Designing a minibinder against a Rosoideae jacalin-type lectin domain

How can a small helical protein hold a surface where greasy side chains sit among polar and charged ones? That was the problem posed by this target, a jacalin-type lectin domain-containing protein from Rosoideae. Its site offered aromatic rings, a methionine, arginines and asparagines, many of them on loops. A partner had to cover the nonpolar parts without leaving polar groups stranded from water.

The target sequence was: MSLKDSGEKKPLKLGPFGSENAGESFDDGIHSTVRQLVISYDSSNVNFIQIEYEDNGSSFWSDKHGQRQDNNYIDTIKLDYPYEYLTSVHGKYIKFWRFPTYICSLTFRSNKKCYGPYGDEGGLGKYFSIQVPGNMIVGFHGRVSLFMNIRALGAYLKPLDPNRNEKYNPSKVLEVVPALRNRPEPLRPAGCPSQTNLRKKQDDDEDNKQLSCIIAGNQVRGNEGDRNGGFTVGNTYINTHYYYPEKFNKAM

The starting binder, 68 residues long, was: EISDEELKVIVYNVRGFAAEEDRKELIDILRDAIKAGIITEGQYDILIDAFDNKAKFDDEILKALASA

Here is the predicted structure of the unmutated complex.
Amino acid sequence: MSLKDSGEKKPLKLGPFGSENAGESFDDGIHSTVRQLVISYDSSNVNFIQIEYEDNGSSFWSDKHGQRQDNNYIDTIKLDYPYEYLTSVHGKYIKFWRFPTYICSLTFRSNKKCYGPYGDEGGLGKYFSIQVPGNMIVGFHGRVSLFMNIRALGAYLKPLDPNRNEKYNPSKVLEVVPALRNRPEPLRPAGCPSQTNLRKKQDDDEDNKQLSCIIAGNQVRGNEGDRNGGFTVGNTYINTHYYYPEKFNKAM
Amino acid sequence: EISDEELKVIVYNVRGFAAEEDRKELIDILRDAIKAGIITEGQYDILIDAFDNKAKFDDEILKALASA
Repeated sequence: MSLKDSGEKKPLKLGPFGSENAGESFDDGIHSTVRQLVISYDSSNVNFIQIEYEDNGSSFWSDKHGQRQDNNYIDTIKLDYPYEYLTSVHGKYIKFWRFPTYICSLTFRSNKKCYGPYGDEGGLGKYFSIQVPGNMIVGFHGRVSLFMNIRALGAYLKPLDPNRNEKYNPSKVLEVVPALRNRPEPLRPAGCPSQTNLRKKQDDDEDNKQLSCIIAGNQVRGNEGDRNGGFTVGNTYINTHYYYPEKFNKAM
Repeated sequence: EISDEELKVIVYNVRGFAAEEDRKELIDILRDAIKAGIITEGQYDILIDAFDNKAKFDDEILKALASA
């Protein structure tokens, strides 16, 4: 039947960005909020995402969108519910010749932190963003292959409840939580539990400086990127080659 | 003649076709890629063999592709 009764606020559906026809579509629908995300990735690709949603005090996990691959990293984003909520997703997809398009990089931003980037940080690919000022992300949809890549990603957004206690501050510098792949691994004692045994692949990638940190707004305070044009995080001017101008005008 | 980064894109797409079990479409695309000069017949052979044998697409395959 219909996903949700829209008697209160009508959510916006943005995207999907990526392939129009590769893989199979998925649609998690619209929920009250996102509680957690699990992301599997390597140096070149995002392999799957899985989202814990909440509705009316009850939480549940989505299907795994995509598939785990050998030699990948798995990170968990745990939002500090109810104070932290997801505000935007930024990413890249690769379109090469006649091969089906796939999502190669994702970054997730909340009102408090910027998580990622996860996946490829190289030069190929076209950037996209999913955000609407004053809104929060409440669902994901897209396209996936059963054993491989996310082929396209989109999201549902709804306006923030005006009774949320803190005023939105678009100038606030957000803490960056880098992907596990990009964190230095300190020497650890033998008894220390750690996610590091999930990091089987150690790509020494010097290009971990990231447009997604810039996209997250921490780095582009009042300026533009010199080579790829400017990025403005607050209002969707996030574009290098494949600009998404319809962020505020969905019909485009 | 394509870059190593572009070869990685091809490898990741071949993995996607294996998961979708669409061998005919993969062969059609790769044969057209030979005609377009994007890959060589040697590279095609390596990719199809890896697809058919469910090989692990790793650095050894990338090295073999770069030398073919």

Every structure and outcome here was computed, with effects on binding judged from predicted complexes and never measured.

The binder presented two helices. The first ran past the target's Ile94, Phe96, Tyr102, Phe147 and Met148, while the second faced the target loop carrying Trp97, Arg98 and Phe99. A script chose the substitutions, always in the binder, and each variant was built from and compared with the incumbent, the best design up to that point.

1. We began with Phe17 to Val and Ala33 to Asp. Phe17, in the first helix, had rested against the target's Pro100, and Ala33, in the second, against its Trp97. The variant was predicted to be strongly affinity-lowering. No reliable bound arrangement emerged, so there were no new contacts to inspect. Losing a ring and placing a charge beside an indole could each have been costly, but the effects could not be separated.

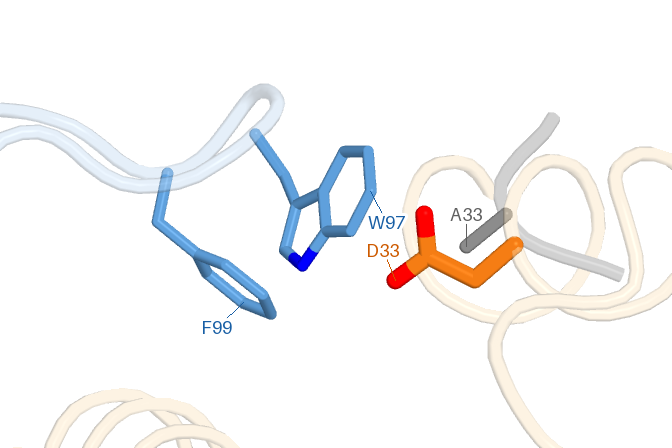
Ala33 to Asp is shown near the target's Trp97 and Phe99, with the old side chain in gray, the new one in orange and target residues in blue. Throughout, dashed lines are the polar contacts of just the one model drawn; the text goes by what most predictions agree on, which may be fewer bonds.

2. Ile10 to Thr came paired with Ile29 to Lys. Ile10 had touched the target's Phe96 and Phe99 from the first helix, and Ile29 its Trp97 and Phe99 from the second. The thing to know is that this pair greatly weakened the predicted interaction. Again the binder could not be placed with confidence. Both substitutions made a hydrocarbon surface more polar, which probably suited the aromatic loop poorly.

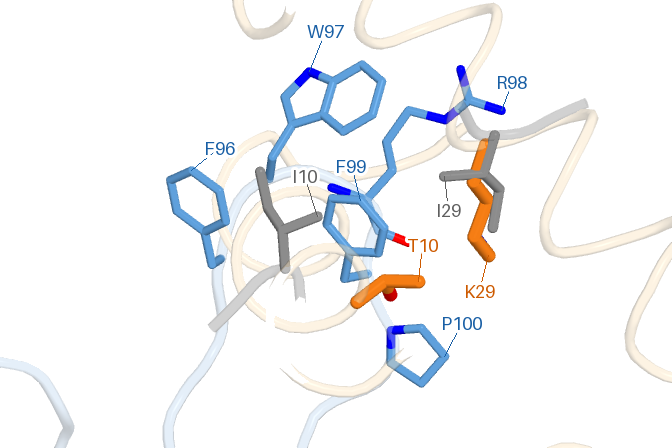
Ile29 to Lys and Ile10 to Thr are laid onto the earlier design's pose, beside target residues Phe96 through Pro100.

3. Next came Lys8 to Tyr with Ile29 to Asp. Lys8 had hydrogen-bonded to the target's Ser44, and Ile29 had lain against its Trp97 and Phe99. Relative to the incumbent, this was modelled as a poorer binder. Tyr8 met Ser44 and hydrogen-bonded to the target's Asn45, while Asp29 formed a salt bridge with the target's Arg98. However, position 29 lost its aromatic partners, and the binder's Phe17 left the target's Pro100. The new polar bonds apparently did not repay the lost packing.

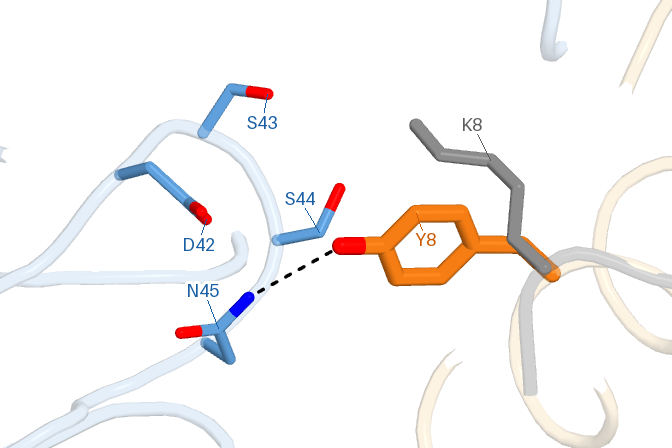
Lys8 to Tyr is shown with the target's Asp42, Ser43, Ser44 and Asn45.

4. Arg15 to Lys altered a first-helix residue that had leaned on the target's Met148. The variant was predicted to be affinity-enhancing, and it became the incumbent. Lys15 kept Met148 and added a hydrogen bond to the target's Gln69. The binder's Glu6, Tyr12 and Phe17 also gained contacts with the target's Leu124, Met148 and Phe99, respectively, although binder Leu30 lost Phe99. A slimmer side chain with the same charge may have let the helix settle more closely.

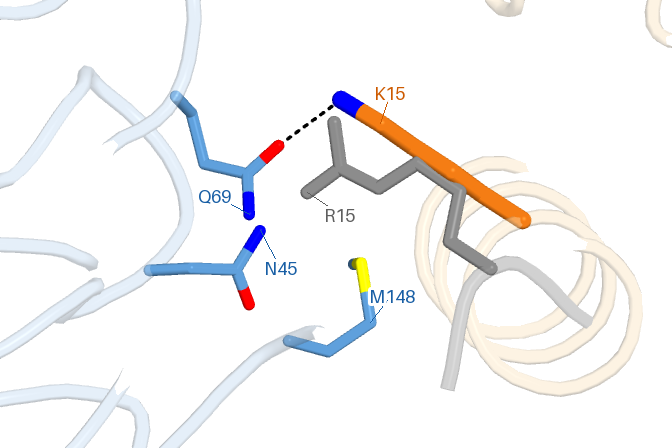
Arg15 to Lys is shown with the target's Asn45, Gln69 and Met148.

5. Tyr12 to Lys was combined with Phe17 to Leu. Tyr12 had nestled among the target's Asn45, Tyr102, Met148 and Asn149, hydrogen-bonding to the last, while Phe17 had covered its Phe99 and Pro100. Together the substitutions sharply weakened the computed interaction. Lys12 kept its other neighbors but lost Asn149, Leu17 made no lasting contact, and the binder's Lys15 let go of the target's Gln69 and Met148. Removing two rings probably loosened this stretch of helix.

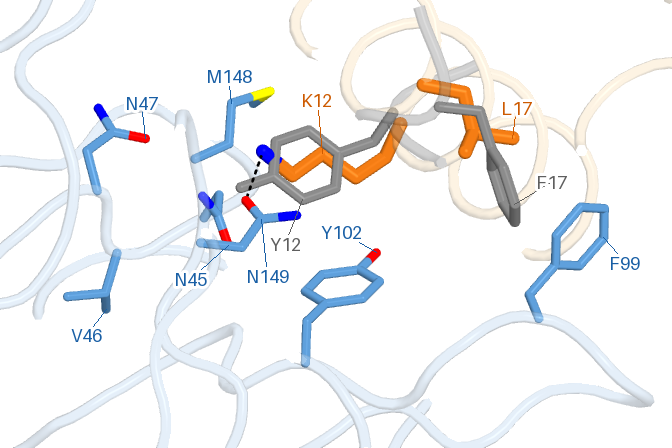
Tyr12 to Lys and Phe17 to Leu are shown with target residues including Asn45, Phe99, Tyr102, Met148 and Asn149.

6. Tyr12 to His was tried with Ala19 to Leu. Tyr12 had the same surroundings as before, and Ala19 had touched the target's Phe147 and Met148. Compared with the incumbent, this was predicted to be a better binder, and both substitutions were carried forward. His12 retained the target's Asn45, Tyr102 and Met148, along with the hydrogen bond to Asn149. Leu19 offered a larger nonpolar surface to alanine's old partners. Either could have driven the gain, which came even though binder Lys15 and Glu20 lost their hydrogen bonds to the target's Gln69 and Ser145.

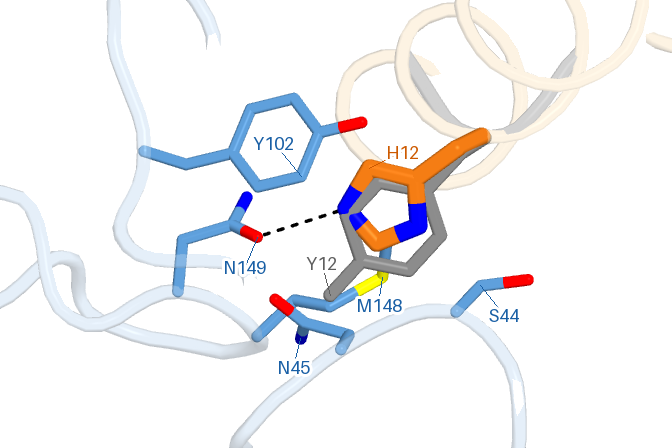
Tyr12 to His is shown with the old binder laid onto the new pose, near the target's Ser44, Asn45, Tyr102, Met148 and Asn149.

7. Lys15 to Ile replaced a side chain whose remaining partner was the target's Met148. The prediction marked it as strongly affinity-lowering. Ile15 still touched Met148, but over on the second helix, Asp28 lost its salt bridge to the target's Arg98 and Asp32 lost its packing there. The local contacts did not explain so large a loss.

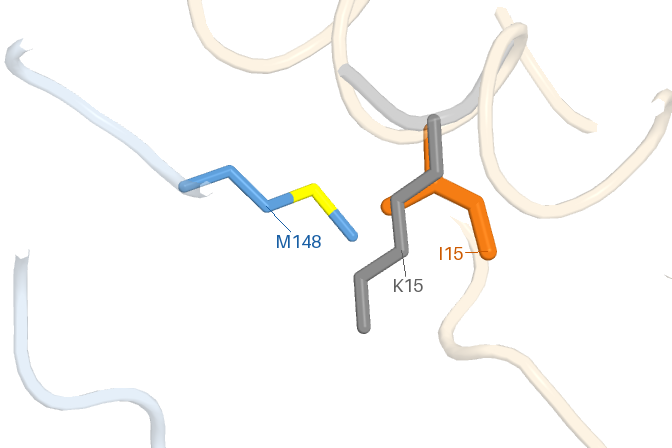
Lys15 to Ile is shown with the target's Met148.

8. Phe17 to Leu, now on its own, removed the ring lying against the target's Phe99 and Pro100. It weakened the modelled interaction. Leu17 found no steady partner, and the binder's Ile10, Asp28 and Ile29 each lost a contact with the same target loop. New contacts from binder Lys8, including a salt bridge to the target's Asp120, did not compensate. Phenylalanine's reach and flat face seemed to matter beyond simple greasiness.

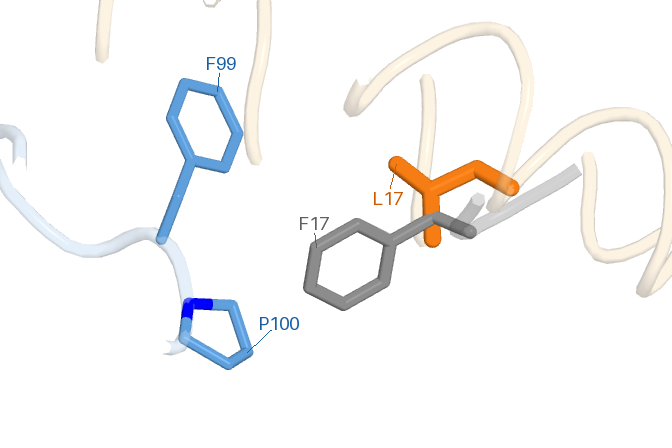
Phe17 to Leu is shown with the target's Phe99 and Pro100.

9. Asp32 to Gly removed a second-helix side chain that had lain against the target's Arg98 and formed a salt bridge with it. Relative to the incumbent, the result was a better predicted binder, and it took over. Gly32 only grazed the target's Trp97 and Arg98. The contacts gave no clear reason for the gain. Perhaps the binder's Asp28 already satisfied the arginine, and removing a second carboxylate left the loop more room.

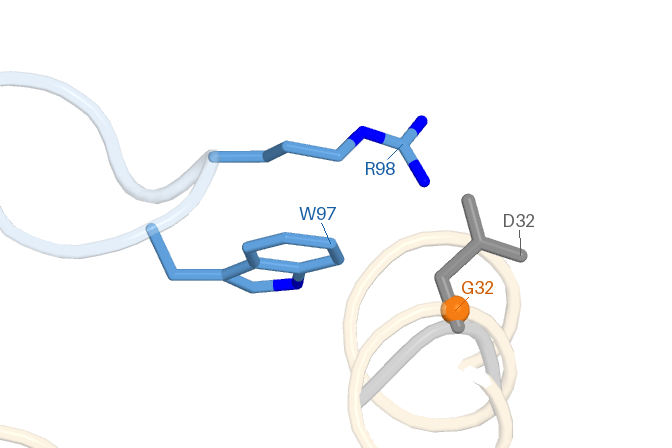
Asp32 to Gly is shown with the target's Trp97 and Arg98.

10. Ala36 to Asp changed a small second-helix residue resting against the target's Trp97. This variant was computed to be affinity-lowering. Asp36 kept that contact and added a hydrogen bond to the tryptophan. Despite a few gains elsewhere, the binder's Ile10 and Phe17 lost the target's Phe99, and Phe17 also lost Pro100. Accommodating the carboxylate may have disturbed more valuable nonpolar packing.

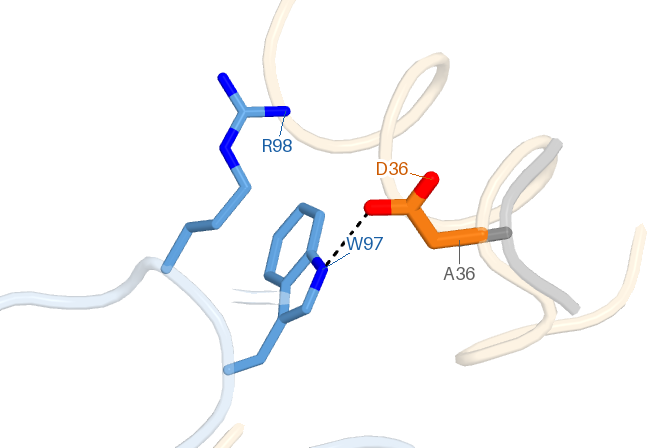
Ala36 to Asp is shown with the old binder laid onto the new pose, beside the target's Trp97 and Arg98.

11. Ile29 to Ala trimmed a residue that now touched the target's Arg98 and Phe99 and shared a backbone hydrogen bond with its Trp97. The predicted interaction became much weaker. Ala29 scarcely reached Trp97 or Phe99, and the binder's Phe17 again left the target's Pro100. This single substitution suggested that isoleucine's bulk helped hold the loop against both helices.

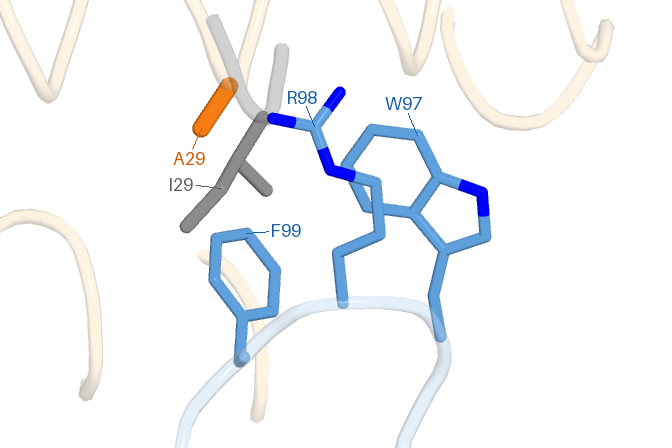
Ile29 to Ala is shown with the target's Trp97, Arg98 and Phe99.

12. Lys15 to Val revisited the contact with the target's Met148. Against the incumbent, it gave a poorer binder in the model. Val15 had no persistent contact with the target. Taken with the isoleucine result, this suggested a preference for a long, flexible, positively charged side chain over one branched near the backbone. Why isoleucine cost more than valine remained unclear.

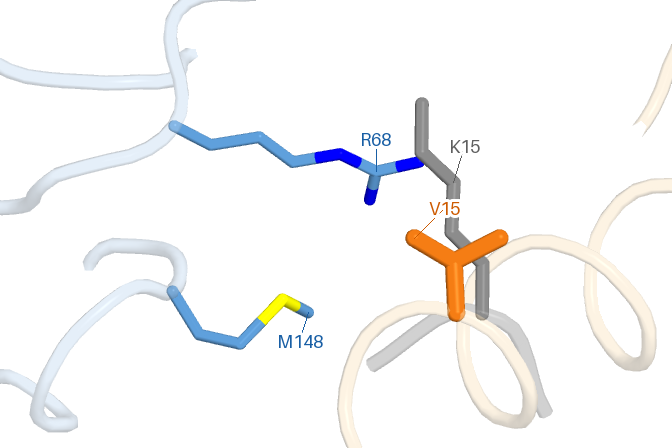
Lys15 to Val is shown with the target's Arg68 and Met148.

13. Val9 to Ile enlarged a first-helix residue sitting against the target's Ile94 and Phe96. It was predicted to be roughly affinity-preserving, and the incumbent stayed. Ile9 kept both partners and also reached the target's Leu124, whose backbone gained a hydrogen bond from binder Glu5. There was apparently room for another carbon, but little reward for it.

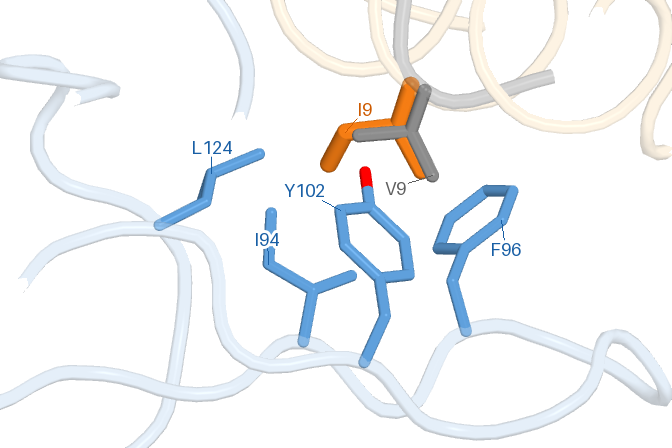
Val9 to Ile is shown with the target's Ile94, Phe96, Tyr102 and Leu124.

14. Glu6 to Ser shortened a residue that had brushed the target's Phe96 near the start of the first helix. The computed interaction was essentially left alone, and the substitution was not kept. Ser6 still touched Phe96, so the glutamate's length and charge seemed dispensable.

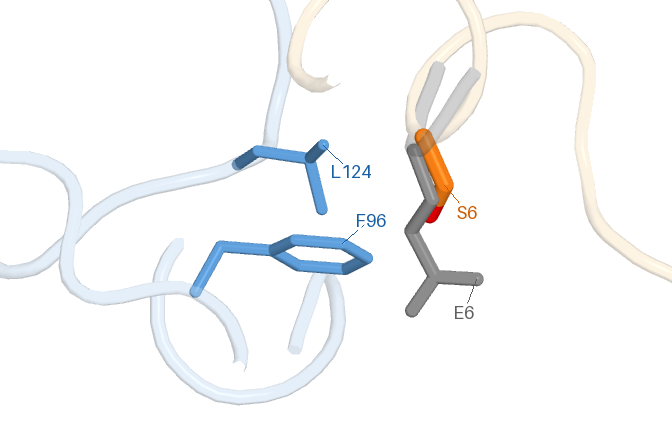
Glu6 to Ser is shown with the target's Phe96 and Leu124.

15. Asn13 to His was paired with Ile29 to Ala. Asn13 had touched the target's Phe99, and Ile29 its Trp97, Arg98 and Phe99. Relative to the incumbent, this was a far poorer predicted binder. His13 spread across the target's Phe99, Pro100 and Tyr102, but Ala29 made only glancing contact, and binder Ile10, Phe17 and Asp28 each lost a hold on the loop. Because Ala29 alone had caused a large loss, we could say only that histidine did not rescue it.

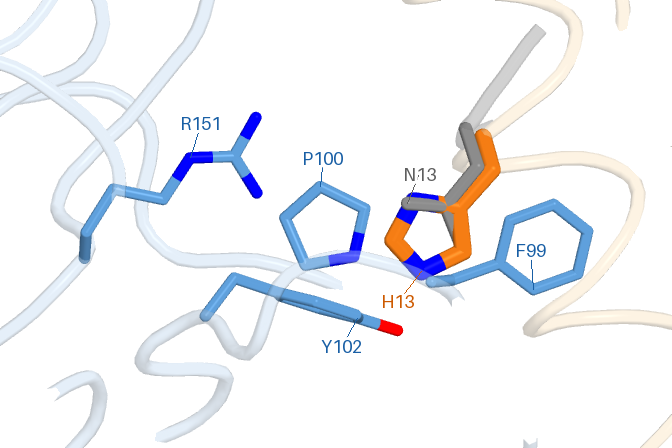
Asn13 to His is shown with the target's Phe99, Pro100, Tyr102 and Arg151.

16. Glu5 to Asp came with Ala33 to Leu. Glu5 had touched the target's Leu124 and hydrogen-bonded to its Gly123 backbone, while Ala33 had met its Trp97. The variant was modelled as about affinity-preserving, and neither substitution was retained. Asp5 kept Leu124 but lost the hydrogen bond. Leu33 added the target's Phe99, while binder Ile29 lost its backbone bond to Trp97. Gains and losses may have cancelled, or each may have mattered little.

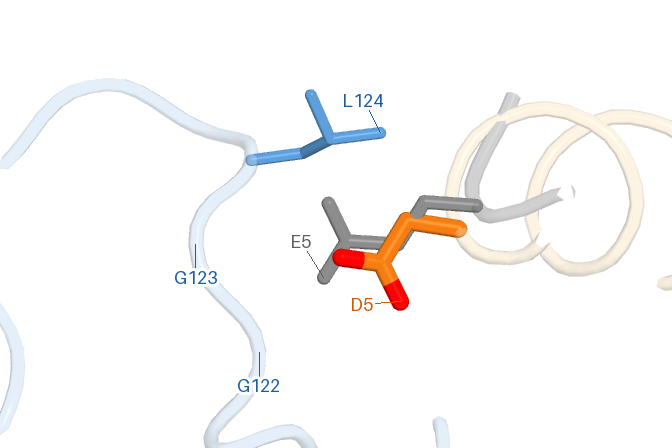
Glu5 to Asp is shown with the target's Gly122, Gly123 and Leu124.

17. Ile29 to Tyr was combined with Ile38 to Val. Ile29 had engaged the target's Trp97, Arg98 and Phe99, and Ile38, in the loop after the second helix, its Phe96 and Trp97. The pair greatly weakened the predicted interaction. Both new residues kept those neighbors, but the binder shifted. It lost the backbone bond at position 29, the contact from Phe17 to the target's Pro100, and the salt bridge from Asp28 to the target's Arg98. Tyrosine was plausibly too bulky, although Val38 could have contributed.

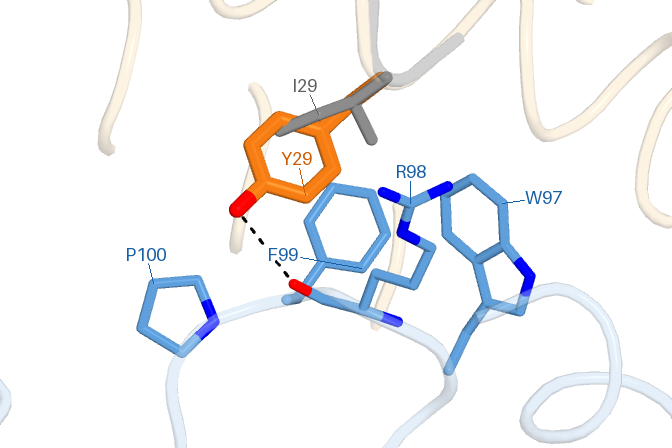
Ile29 to Tyr is shown with the old binder laid onto the new pose, beside the target's Trp97, Arg98, Phe99 and Pro100.

The best design overall was variant 9, which carried Tyr12 to His, Arg15 to Lys, Ala19 to Leu and Asp32 to Gly. Its interface was modelled with confidence, and its predicted binding was far better than that of the starting design.

Its sequence was: EISDEELKVIVHNVKGFALEEDRKELIDILRGAIKAGIITEGQYDILIDAFDNKAKFDDEILKALASA

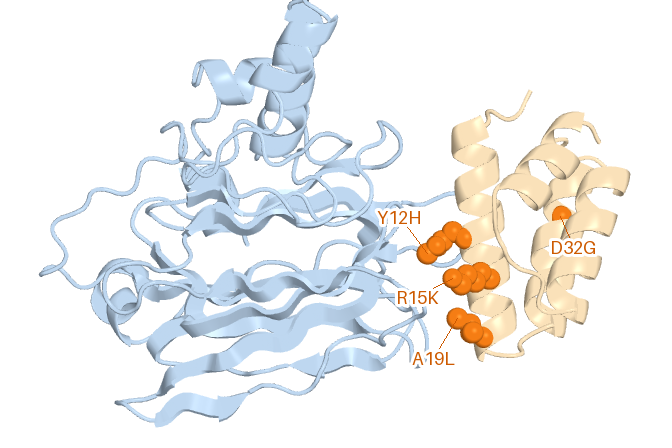
The whole final complex is shown with the target in pale blue, the binder in pale orange and the side chains that differ from the start as orange spheres.

What, then, did this target want? Above all, the predictions favored a well-fitted nonpolar grip on its loop from Phe96 to Pro100. The clearest anchors on the binder were an aromatic ring at position 17 and a medium-sized hydrophobic residue at 29, where every variant lacking isoleucine fared worse. Binder Val9, Ile10, Ala33, Ala36 and Ile38 completed the nonpolar surface, and Asp28 paired with the target's Arg98. At binder position 32, glycine was preferred to a second aspartate.

Around the target's Phe147, Met148 and Asn149, the predictions favored lysine at binder position 15 and, as a pair, a hydrogen-bonding histidine at 12 with leucine at 19. Modest substitutions at positions 5, 6, 9 and 33 appeared to be tolerated. The predictions argued against shrinking either anchor, placing valine or isoleucine at 15, or adding charge beside the target's Trp97. A new hydrogen bond or salt bridge was not enough when packing against the aromatic loop was lost along the way.